Side-chain substitutions in a nanobody directed at a Streptomyces ABM domain protein

The target is an ABM domain-containing protein from Streptomyces, and the sequence considered here may represent a single domain of it. The site comprises a helical stretch, a short connecting loop and a strand rich in glutamate. The binder is a nanobody (VHH) of 121 residues.

Target sequence: MEEHFVWVTTRRLRPGTLEEFERAWRPATYPQGLLRSYAYWSDDGQEVTGVSFWTSREACDAWRGSEPEAQRRAAMAPYVVEEREGFYRGRELAAPQR

Starting nanobody sequence: EVQLVESGGGLVQPGGSLTLSCAASGFPVSLSTMAWYRQAPGKKRELVAGIYPDGSKLYADSVKGRFTISRDNAKNSVYLQMNSLRAEDTAVYYCAAVKYYPDPNIRRYYWGQGTLVTVSS

Backbone model:
Amino acid sequence: MEEHFVWVTTRRLRPGTLEEFERAWRPATYPQGLLRSYAYWSDDGQEVTGVSFWTSREACDAWRGSEPEAQRRAAMAPYVVEEREGFYRGRELAAPQR
Amino acid sequence: EVQLVESGGGLVQPGGSLTLSCAASGFPVSLSTMAWYRQAPGKKRELVAGIYPDGSKLYADSVKGRFTISRDNAKNSVYLQMNSLRAEDTAVYYCAAVKYYPDPNIRRYYWGQGTLVTVSS
């Protein structure tokens, strides 16, 4: 099973700003070394978790320190009260059979 | 209690200059990411300039070469020097702070009330 480097972010949003946040969050381009990303919303739409899979820690760290990511984070900031991040190793599990 | 108080906004002619100030209390600006944002009527609030704890800076492309962010740790304040002002720079300007908790993986965002800059002939 292939393991990948995983970057997880969780953001608590200002009430009623999910649509504005999602537009700021959506990438214009995908960075080198990004394999997949997922976004999850809480039922009330006030908390968003992003999970991204990377070829390596180095690739993720290069993106996290890049000017495009700094600009993207700045665009999200008006809608975010608090954020938390974590770093993991992970893999995609098999989908259930029909 | 975290507070950010902007000042220095006003009316200025195109090509003019203005200096905005942000006085911070409740945390040291030297340990936070500090930024200026602006919002014109009917538009989204957008980044203008930021300064990181290590002193490195970030600017929006639309203001590079015209605006300068700076920090005075002794006065616990941040500044935005705006030169070569244009009509499109007209907006309410907000000071923002990203405060880190003892856990470096947690960040919180704080905002001032804003100061209006009008660039008009």
């Amino acid at each position: 099973m292939e393991e990948h480097f995983v970057w997880v972010t969780t953001r608590r949003l200002r009430p009623g700003t999910l649509e504005e946040f999602e537009r700021a969050w959506r990438p214009a381009t995908y960075p080198q070394g990004l394999l997949r990303s997922y976004a999850y919303w809480s039922d009330d739409g006030q908390e968003v978790t992003g999970v991204s899979f990377w070829t390596s820690r180095e690739a993720c760290d290069a993106w996290r320190g890049s000017e495009p990511e700094a600009q993207r984070r700045a665009a999200m900031a008006p809608y975010v009260v608090e954020e938390r991040e974590g770093f993991y190793r992970g893999r995609e599990l098999a989908a259930p059979q029909r | 209690e975290v507070q950010l108080v902007e000042s220095g906004g006003g009316l200025v002619q195109p090509g003019g200059s203005l200096t905005l100030s942000c006085a911070a209390s409740g945390f040291p600006v030297s340990l936070s990411t500090m930024a200026w944002y602006r919002q014109a009527p009917g538009k989204k609030r957008e980044l203008v300039a930021g300064i990181y704890p290590d002193g490195s800076k970030l600017y929006a492309d639309s203001v590079k070469g015209r605006f300068t962010i700076s920090r005075d740790n002794a006065k616990n304040s941040v500044y935005l020097q705006m030169n070569s002002l244009r009509a499109e720079d007209t907006a309410v300007y907000y000071c923002a702070a990203v405060k880190y908790y003892p856990d470096p993986n947690i960040r919180r965002y704080y905002w001032g009330q804003g100061t209006l800059v009008t660039v008009s002939s």

Residues are numbered sequentially along each chain, without an antibody numbering scheme. In the starting complex, the nanobody's framework and CDR2 face the helical surface between target Glu67 and Pro78, while CDR3 runs alongside the strand from target Val81 to Glu85. All structures, and the effect of every substitution, are inferred from computational prediction rather than measured. Each variant is compared with the parent sequence, meaning the best design up to that point.

1. Judged against the parent sequence, p.Ser32Asn is predicted to confer improved binding. Position 32 lies in CDR1, and neither serine nor asparagine makes a persistent contact with the target. The amide might influence the conformation of the loop, but the contacts do not explain the gain. Asn32 is carried forward.

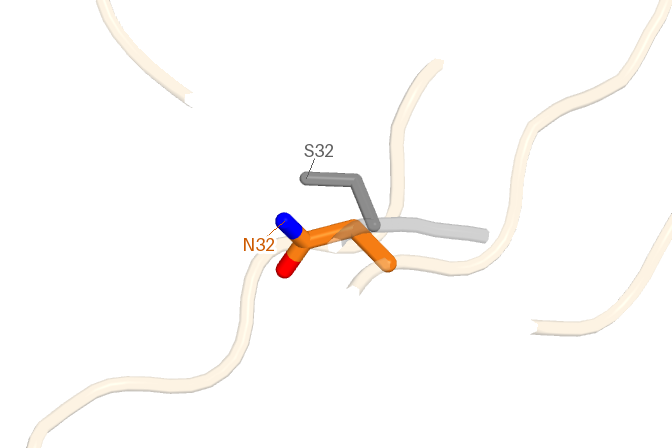
Close-up of p.Ser32Asn, with the old side chain gray and the new one orange; target residues, blue in close-ups, are here too distant to be drawn. The close-ups each come from a single predicted structure, whose polar contacts are dashed; a bond that most other predictions lack is treated as absent in the text.

2. The predicted change in binding for p.Leu58Asp is a large decrease. In CDR2, Leu58 rests against target Glu67, Ala70 and Gln71, whereas aspartate holds none of these contacts. Framework Tyr37 also loses its packing against target Ala74. A short, charged side chain probably covers this helical surface poorly, and its carboxylate may be repelled by Glu67. Leu58 is retained.

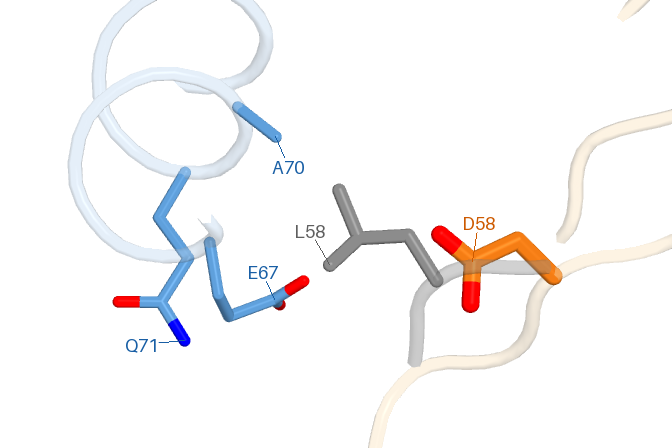
The p.Leu58Asp substitution beside target Glu67, Ala70 and Gln71.

3. Binding by the p.Tyr109Trp variant is predicted to trail far behind that of the parent sequence. Tyr109, in CDR3, lies against target Ala77, Val80 and Glu83, forms a backbone hydrogen bond with Val81, and also hydrogen bonds to Glu83. Tryptophan preserves the contacts with Ala77, Val80 and Val81 but loses those with Glu83. Further away, binder Leu58 parts from target Glu67, Ala70 and Gln71, which suggests that the bulkier indole alters how the whole nanobody sits. Tyr109 is retained.

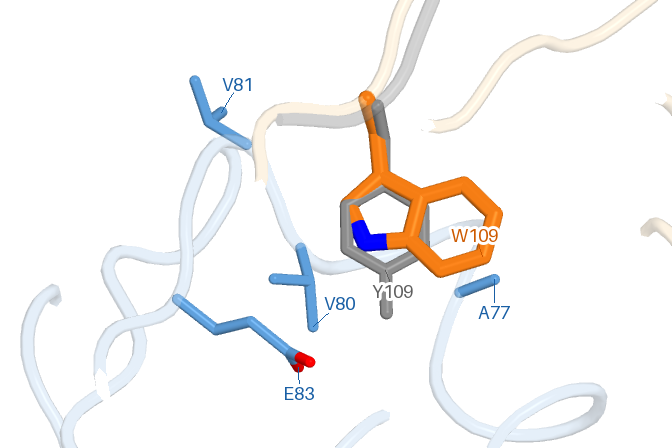
The p.Tyr109Trp substitution with target Ala77, Val80, Val81 and Glu83.

4. The joint effect of p.Lys57Leu and p.Lys99Val on modelled target engagement is an improvement over the parent sequence. Neither position 57 in CDR2 nor position 99 in CDR3 engages the target consistently, before or after substitution. Elsewhere, binder Tyr109 gains packing against target Val81, and binder Asn105 loses packing against target Glu85. Replacing flexible, charged lysines with hydrophobic residues may adjust the loops indirectly, although the contribution of each substitution cannot be separated. Both are carried forward.

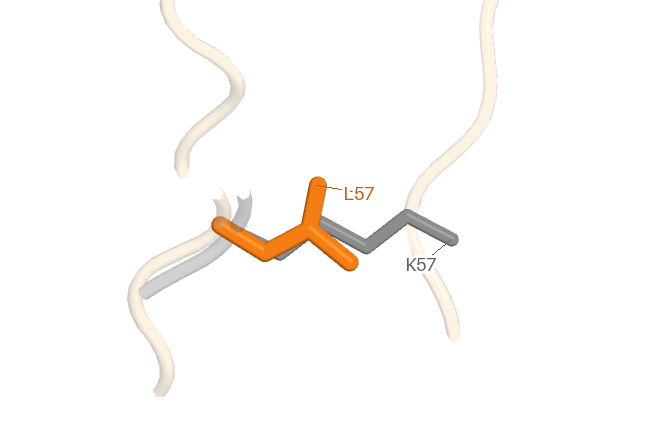
The p.Lys57Leu substitution, with no target residue near enough to be drawn.

5. Swapping in p.Asn105Arg is expected to leave the nanobody about as good a binder as before. Both asparagine and arginine at this CDR3 position form a main-chain hydrogen bond with the backbone of target Glu85. Such a bond does not require a particular side chain, and the arginine adds no salt bridge despite the nearby acidic residue, which plausibly accounts for the neutral result. Asn105 is retained.

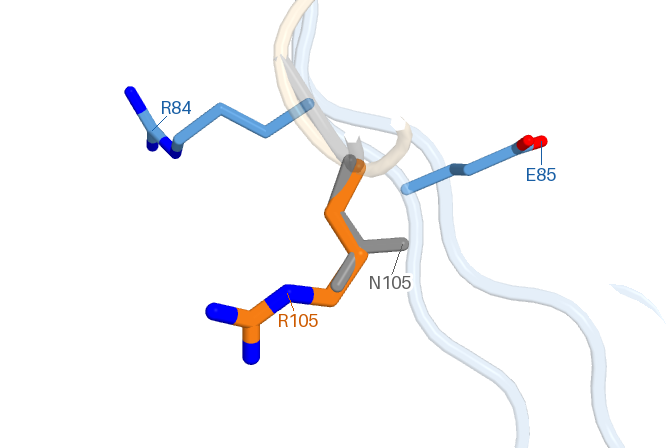
The p.Asn105Arg substitution beside target Arg84 and Glu85.

6. Relative to the parent sequence, p.Tyr52Gln confers no appreciable change in predicted binding. Tyr52, in CDR2, only grazes target Ala70, and glutamine does the same. The aromatic ring therefore appears to supply little at this margin of the interface that an amide cannot. The parent sequence is unchanged.

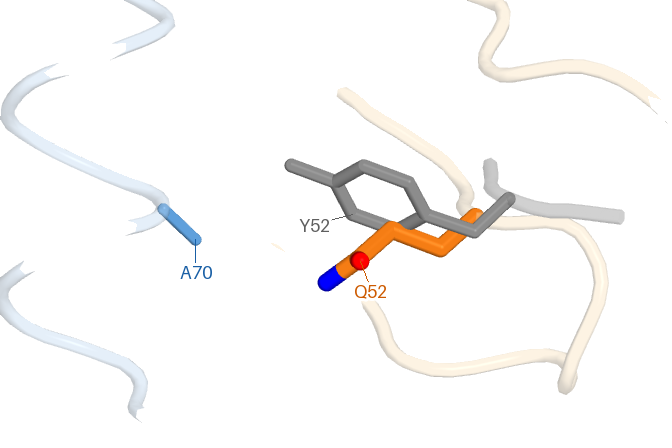
The p.Tyr52Gln substitution near target Ala70.

7. For p.Arg107Asn combined with p.Arg108Tyr, the computed change in binding is a large decrease. In CDR3, Arg107 forms salt bridges with target Glu83 and Glu85, although it also lies near the like charges of target Arg64 and Arg73. Binder Arg108 pairs with target Glu82. Asn107 keeps the backbone bond and packing with Glu83 and makes a further hydrogen bond to it, but no longer reaches Glu85, while Tyr108 lies against Glu82 without a charge pair. Removing both positive charges beside an acidic strand is a plausible cause, though a poor fit of either new side chain cannot be excluded. Neither substitution is kept.

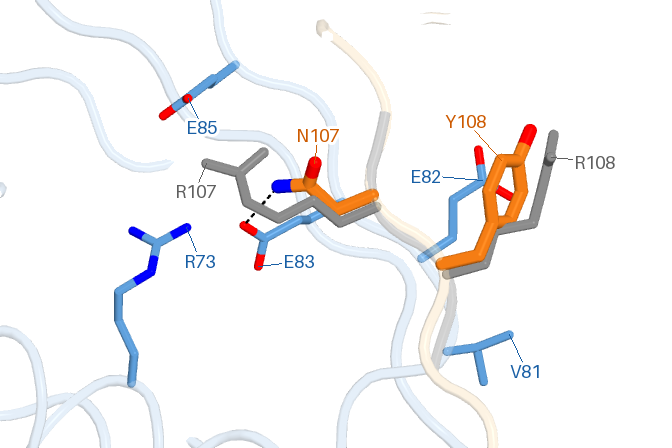
The p.Arg107Asn and p.Arg108Tyr substitutions with target Arg73, Val81, Glu82, Glu83 and Glu85.

8. Predicted binding by the p.Tyr52Ser variant resembles that of the parent sequence. The small serine gives up the marginal contact that tyrosine makes with target Ala70, at no evident cost. Together with the glutamine variant, this suggests that the interface depends little on the size of this CDR2 side chain. Tyr52 remains in place.

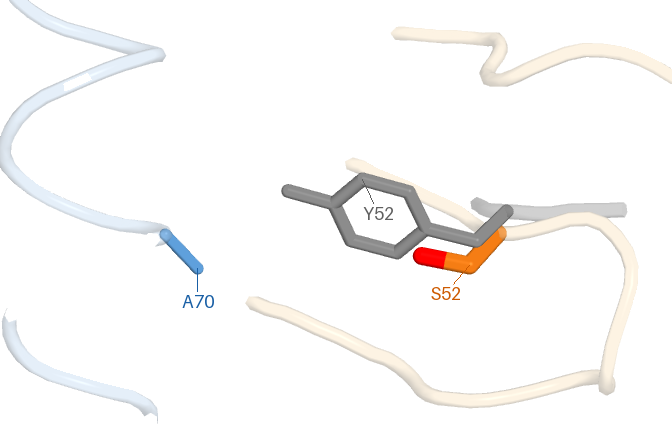
The p.Tyr52Ser substitution near target Ala70.

9. With p.Thr33Ile, modelled target engagement is comparable to that of the parent sequence. The substitution exchanges a polar, branched CDR1 residue for a larger hydrophobic one, but neither maintains contact with the target. The added nonpolar surface presumably finds nothing on the target to cover. Thr33 is retained.

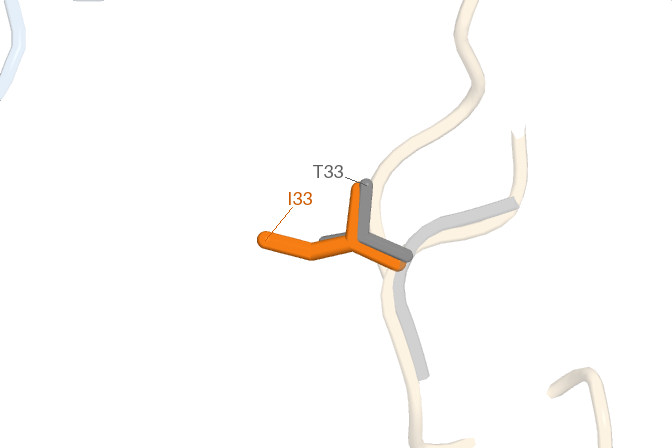
The p.Thr33Ile substitution, with no target residue close enough to appear.

10. Introducing p.Asp103Arg is expected to make the nanobody a stronger binder. Asp103, in CDR3, forms a salt bridge with target Arg84, whereas arginine has no lasting target contact. Binder Asn105 also loses its backbone bond to target Glu85, and binder Arg107 loses its salt bridge with target Glu83 while ceasing to lie close to target Arg73. These changes are mostly losses and do not readily explain the gain. Relief of repulsion from Arg73, or a more positive loop facing the acidic strand, may contribute. Arg103 is carried forward.

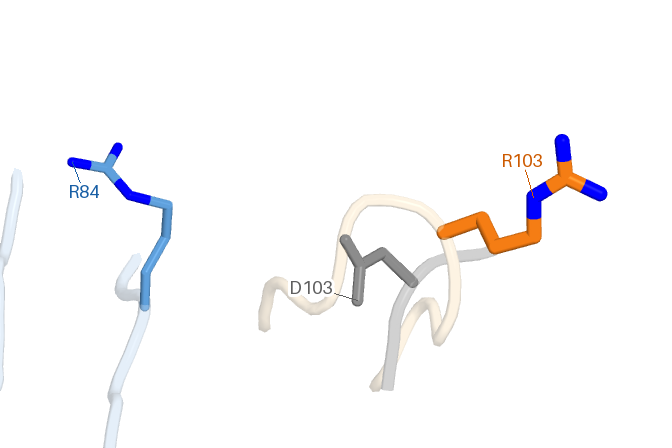
The p.Asp103Arg substitution with target Arg84.

11. Judged against the parent sequence, p.Arg107His together with p.Arg108Lys confers essentially no change in predicted binding. His107 keeps the backbone bond to target Glu83 but loses the packing against it and the salt bridge to Glu85. Lys108 only brushes target Val81 and Glu82, without the salt bridge that arginine makes to the latter. These particular charge pairs thus appear dispensable here. The contrast with variant 7 may reflect the positive charge that lysine preserves, the presence of Arg103, or the different shapes of the replacements. Both arginines are retained.

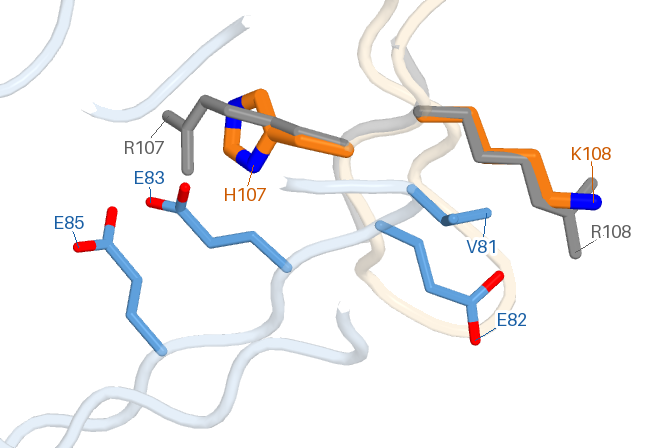
The p.Arg107His and p.Arg108Lys substitutions with target Val81, Glu82, Glu83 and Glu85.

12. The predicted change in binding for p.Asn105Pro with p.Arg107Tyr is negligible. Asn105 has only glancing contact with target Arg84 and Glu85, and proline keeps that with Arg84. Tyr107 maintains the backbone bond to target Glu83, lies against Glu83 and Glu85, and replaces the salt bridge to Glu85 with a hydrogen bond. Binder Tyr109 loses its packing against Glu83. The new ring and hydroxyl may offset the missing charge, but neither substitution is adopted.

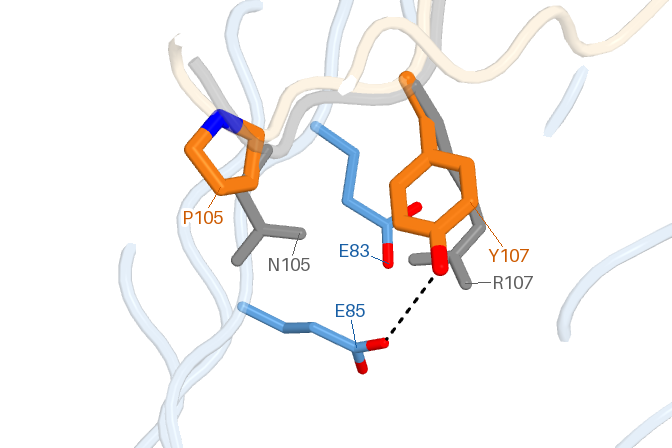
The p.Arg107Tyr and p.Asn105Pro substitutions with target Glu83 and Glu85.

13. Binding by the p.Tyr109His variant is computed to be similar to that of the parent sequence. Histidine still lies against target Ala77, Val80 and Val81, and keeps both the backbone bond to Val81 and the hydrogen bond to Glu83. Packing against Glu83 is lost from binder positions 109 and 107, as is that of binder Ile106 against target Arg84 and binder Trp111 against target Ala77. Unlike tryptophan, the smaller ring seems to fit without dislodging Leu58. Tyr109 is retained.

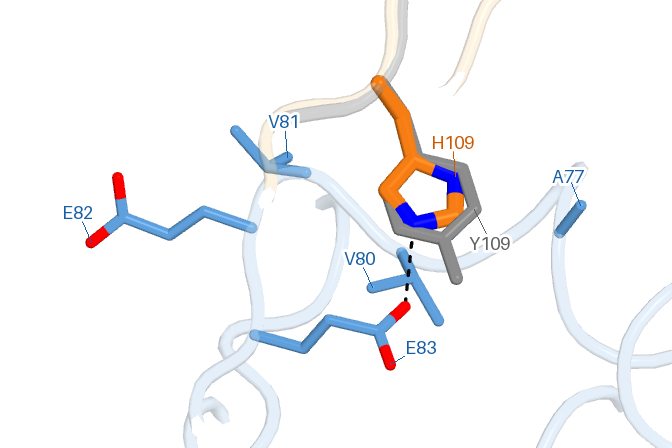
The p.Tyr109His substitution with target Ala77, Val80, Val81, Glu82 and Glu83.

14. The combination of p.Tyr59Phe and p.Tyr109Ile leaves modelled target engagement comparable to that of the parent sequence. In CDR2, Tyr59 makes only slight contact with target Gln71, while Phe59 hydrogen bonds to it through the binder backbone. Ile109 keeps the packing against target Ala77 and Val80 and the backbone bond to Val81, but loses packing against Val81 and all contact with Glu83. Binder Arg107 and Trp111 also cease to pack against target Glu83 and Ala77, respectively. Unless Phe59 compensates, position 109 needs neither a ring nor a hydrogen bond to Glu83, making bulk the likelier difficulty with tryptophan. Neither substitution is kept.

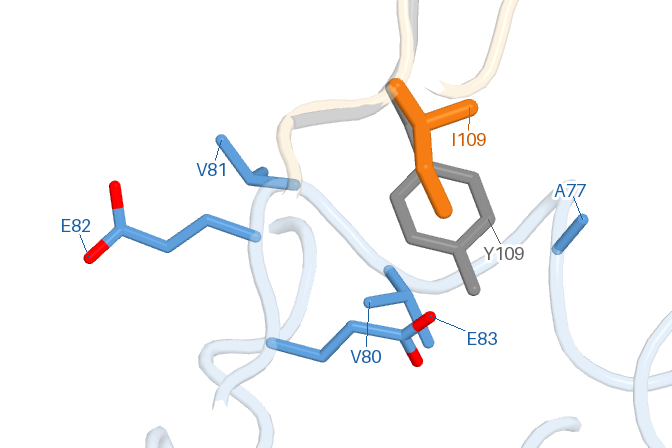
The p.Tyr109Ile substitution with target Ala77, Val80, Val81, Glu82 and Glu83.

15. Swapping in p.Tyr59Asn is predicted to yield a roughly equally good binder. Like phenylalanine, asparagine replaces the faint contact with target Gln71 by a hydrogen bond from the binder backbone. That such different residues make the same bond suggests that this position acts mainly through its main chain. Tyr59 is retained.

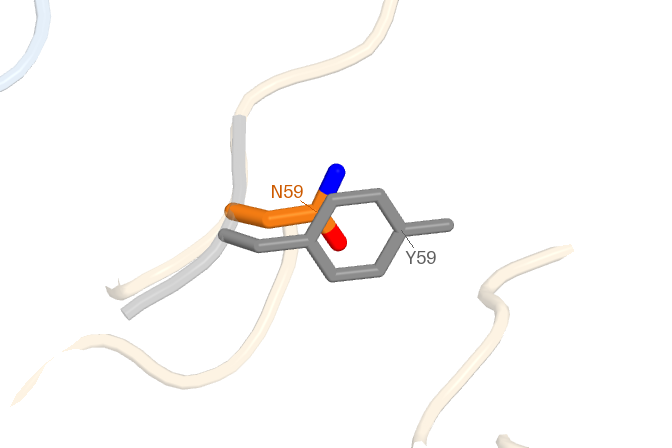
The p.Tyr59Asn substitution, with no target residue near enough to be shown.

16. Compared with the parent sequence, p.Arg107Tyr alone confers no appreciable change in predicted binding. As in variant 12, tyrosine keeps the backbone bond and packing with target Glu83, and exchanges the salt bridge to Glu85 for packing and a hydrogen bond. Binder Tyr109 again loses its packing against Glu83. Tolerance of tyrosine therefore does not appear to depend on Pro105, and a charge at position 107 seems unnecessary when Arg103 and Arg108 are present. The substitution is not adopted.

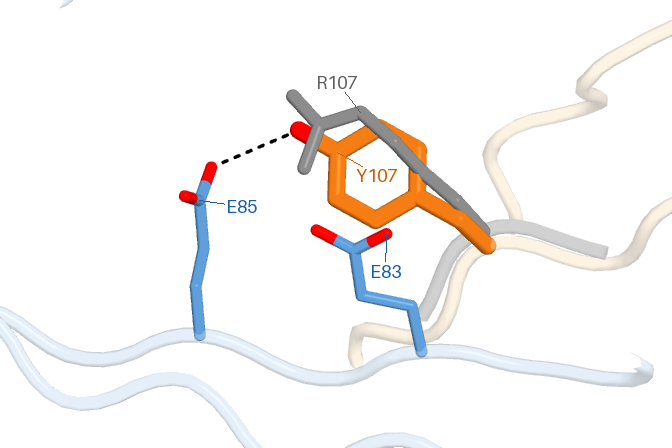
The p.Arg107Tyr substitution with target Glu83 and Glu85.

The best design overall is variant 10, which carries p.Ser32Asn, p.Lys57Leu, p.Lys99Val and p.Asp103Arg. It is predicted to bind far better than the starting nanobody, and its interface is modelled with confidence.

Final nanobody sequence: EVQLVESGGGLVQPGGSLTLSCAASGFPVSLNTMAWYRQAPGKKRELVAGIYPDGSLLYADSVKGRFTISRDNAKNSVYLQMNSLRAEDTAVYYCAAVVYYPRPNIRRYYWGQGTLVTVSS

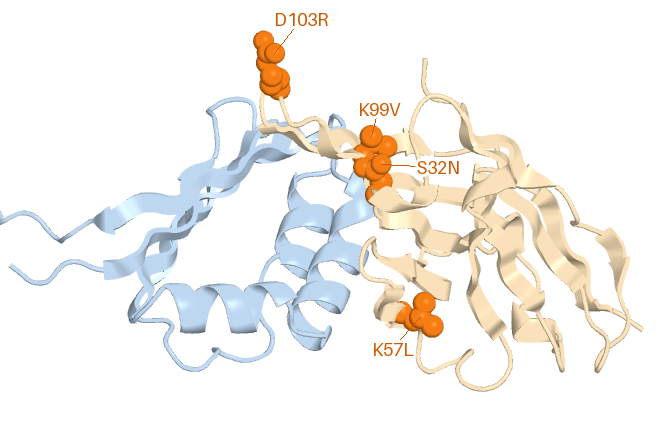
The whole final complex, with the target pale blue, the binder pale orange and the side chains that differ from the start shown as orange spheres.

Against this target, the predictions favor a binder that covers the helical surface and pairs its CDR3 backbone with the adjoining strand. Framework Tyr37, Arg45, Leu47 and Trp111 together cover target Ala74, Ala77 and Pro78, although no variant tests them. Hydrophobic Leu58 is strongly preferred to aspartate against target Glu67, Ala70 and Gln71. Along the strand, binder positions 107 and 109 form backbone bonds with target Glu83 and Val81, while binder Ile106 rests against target Glu82 and Arg84. Position 109 suits a side chain no bulkier than tyrosine that can lie against target Ala77 and Val80, with histidine tolerated alone and isoleucine alongside Phe59.

The predictions also appear to favor some positive charge in CDR3, with arginine or lysine at 108, while position 107 accepts tyrosine, or histidine alongside Lys108, when Arg103 is present. Binder positions 33, 52, 59 and 105 tolerate the replacements examined. The favored Asn32, Arg103 and paired Leu57 and Val99 make no sustained target contact and presumably act indirectly. The changes to avoid, according to the predictions, are aspartate at 58, tryptophan at 109, and the uncharged combination of Asn107 and Tyr108.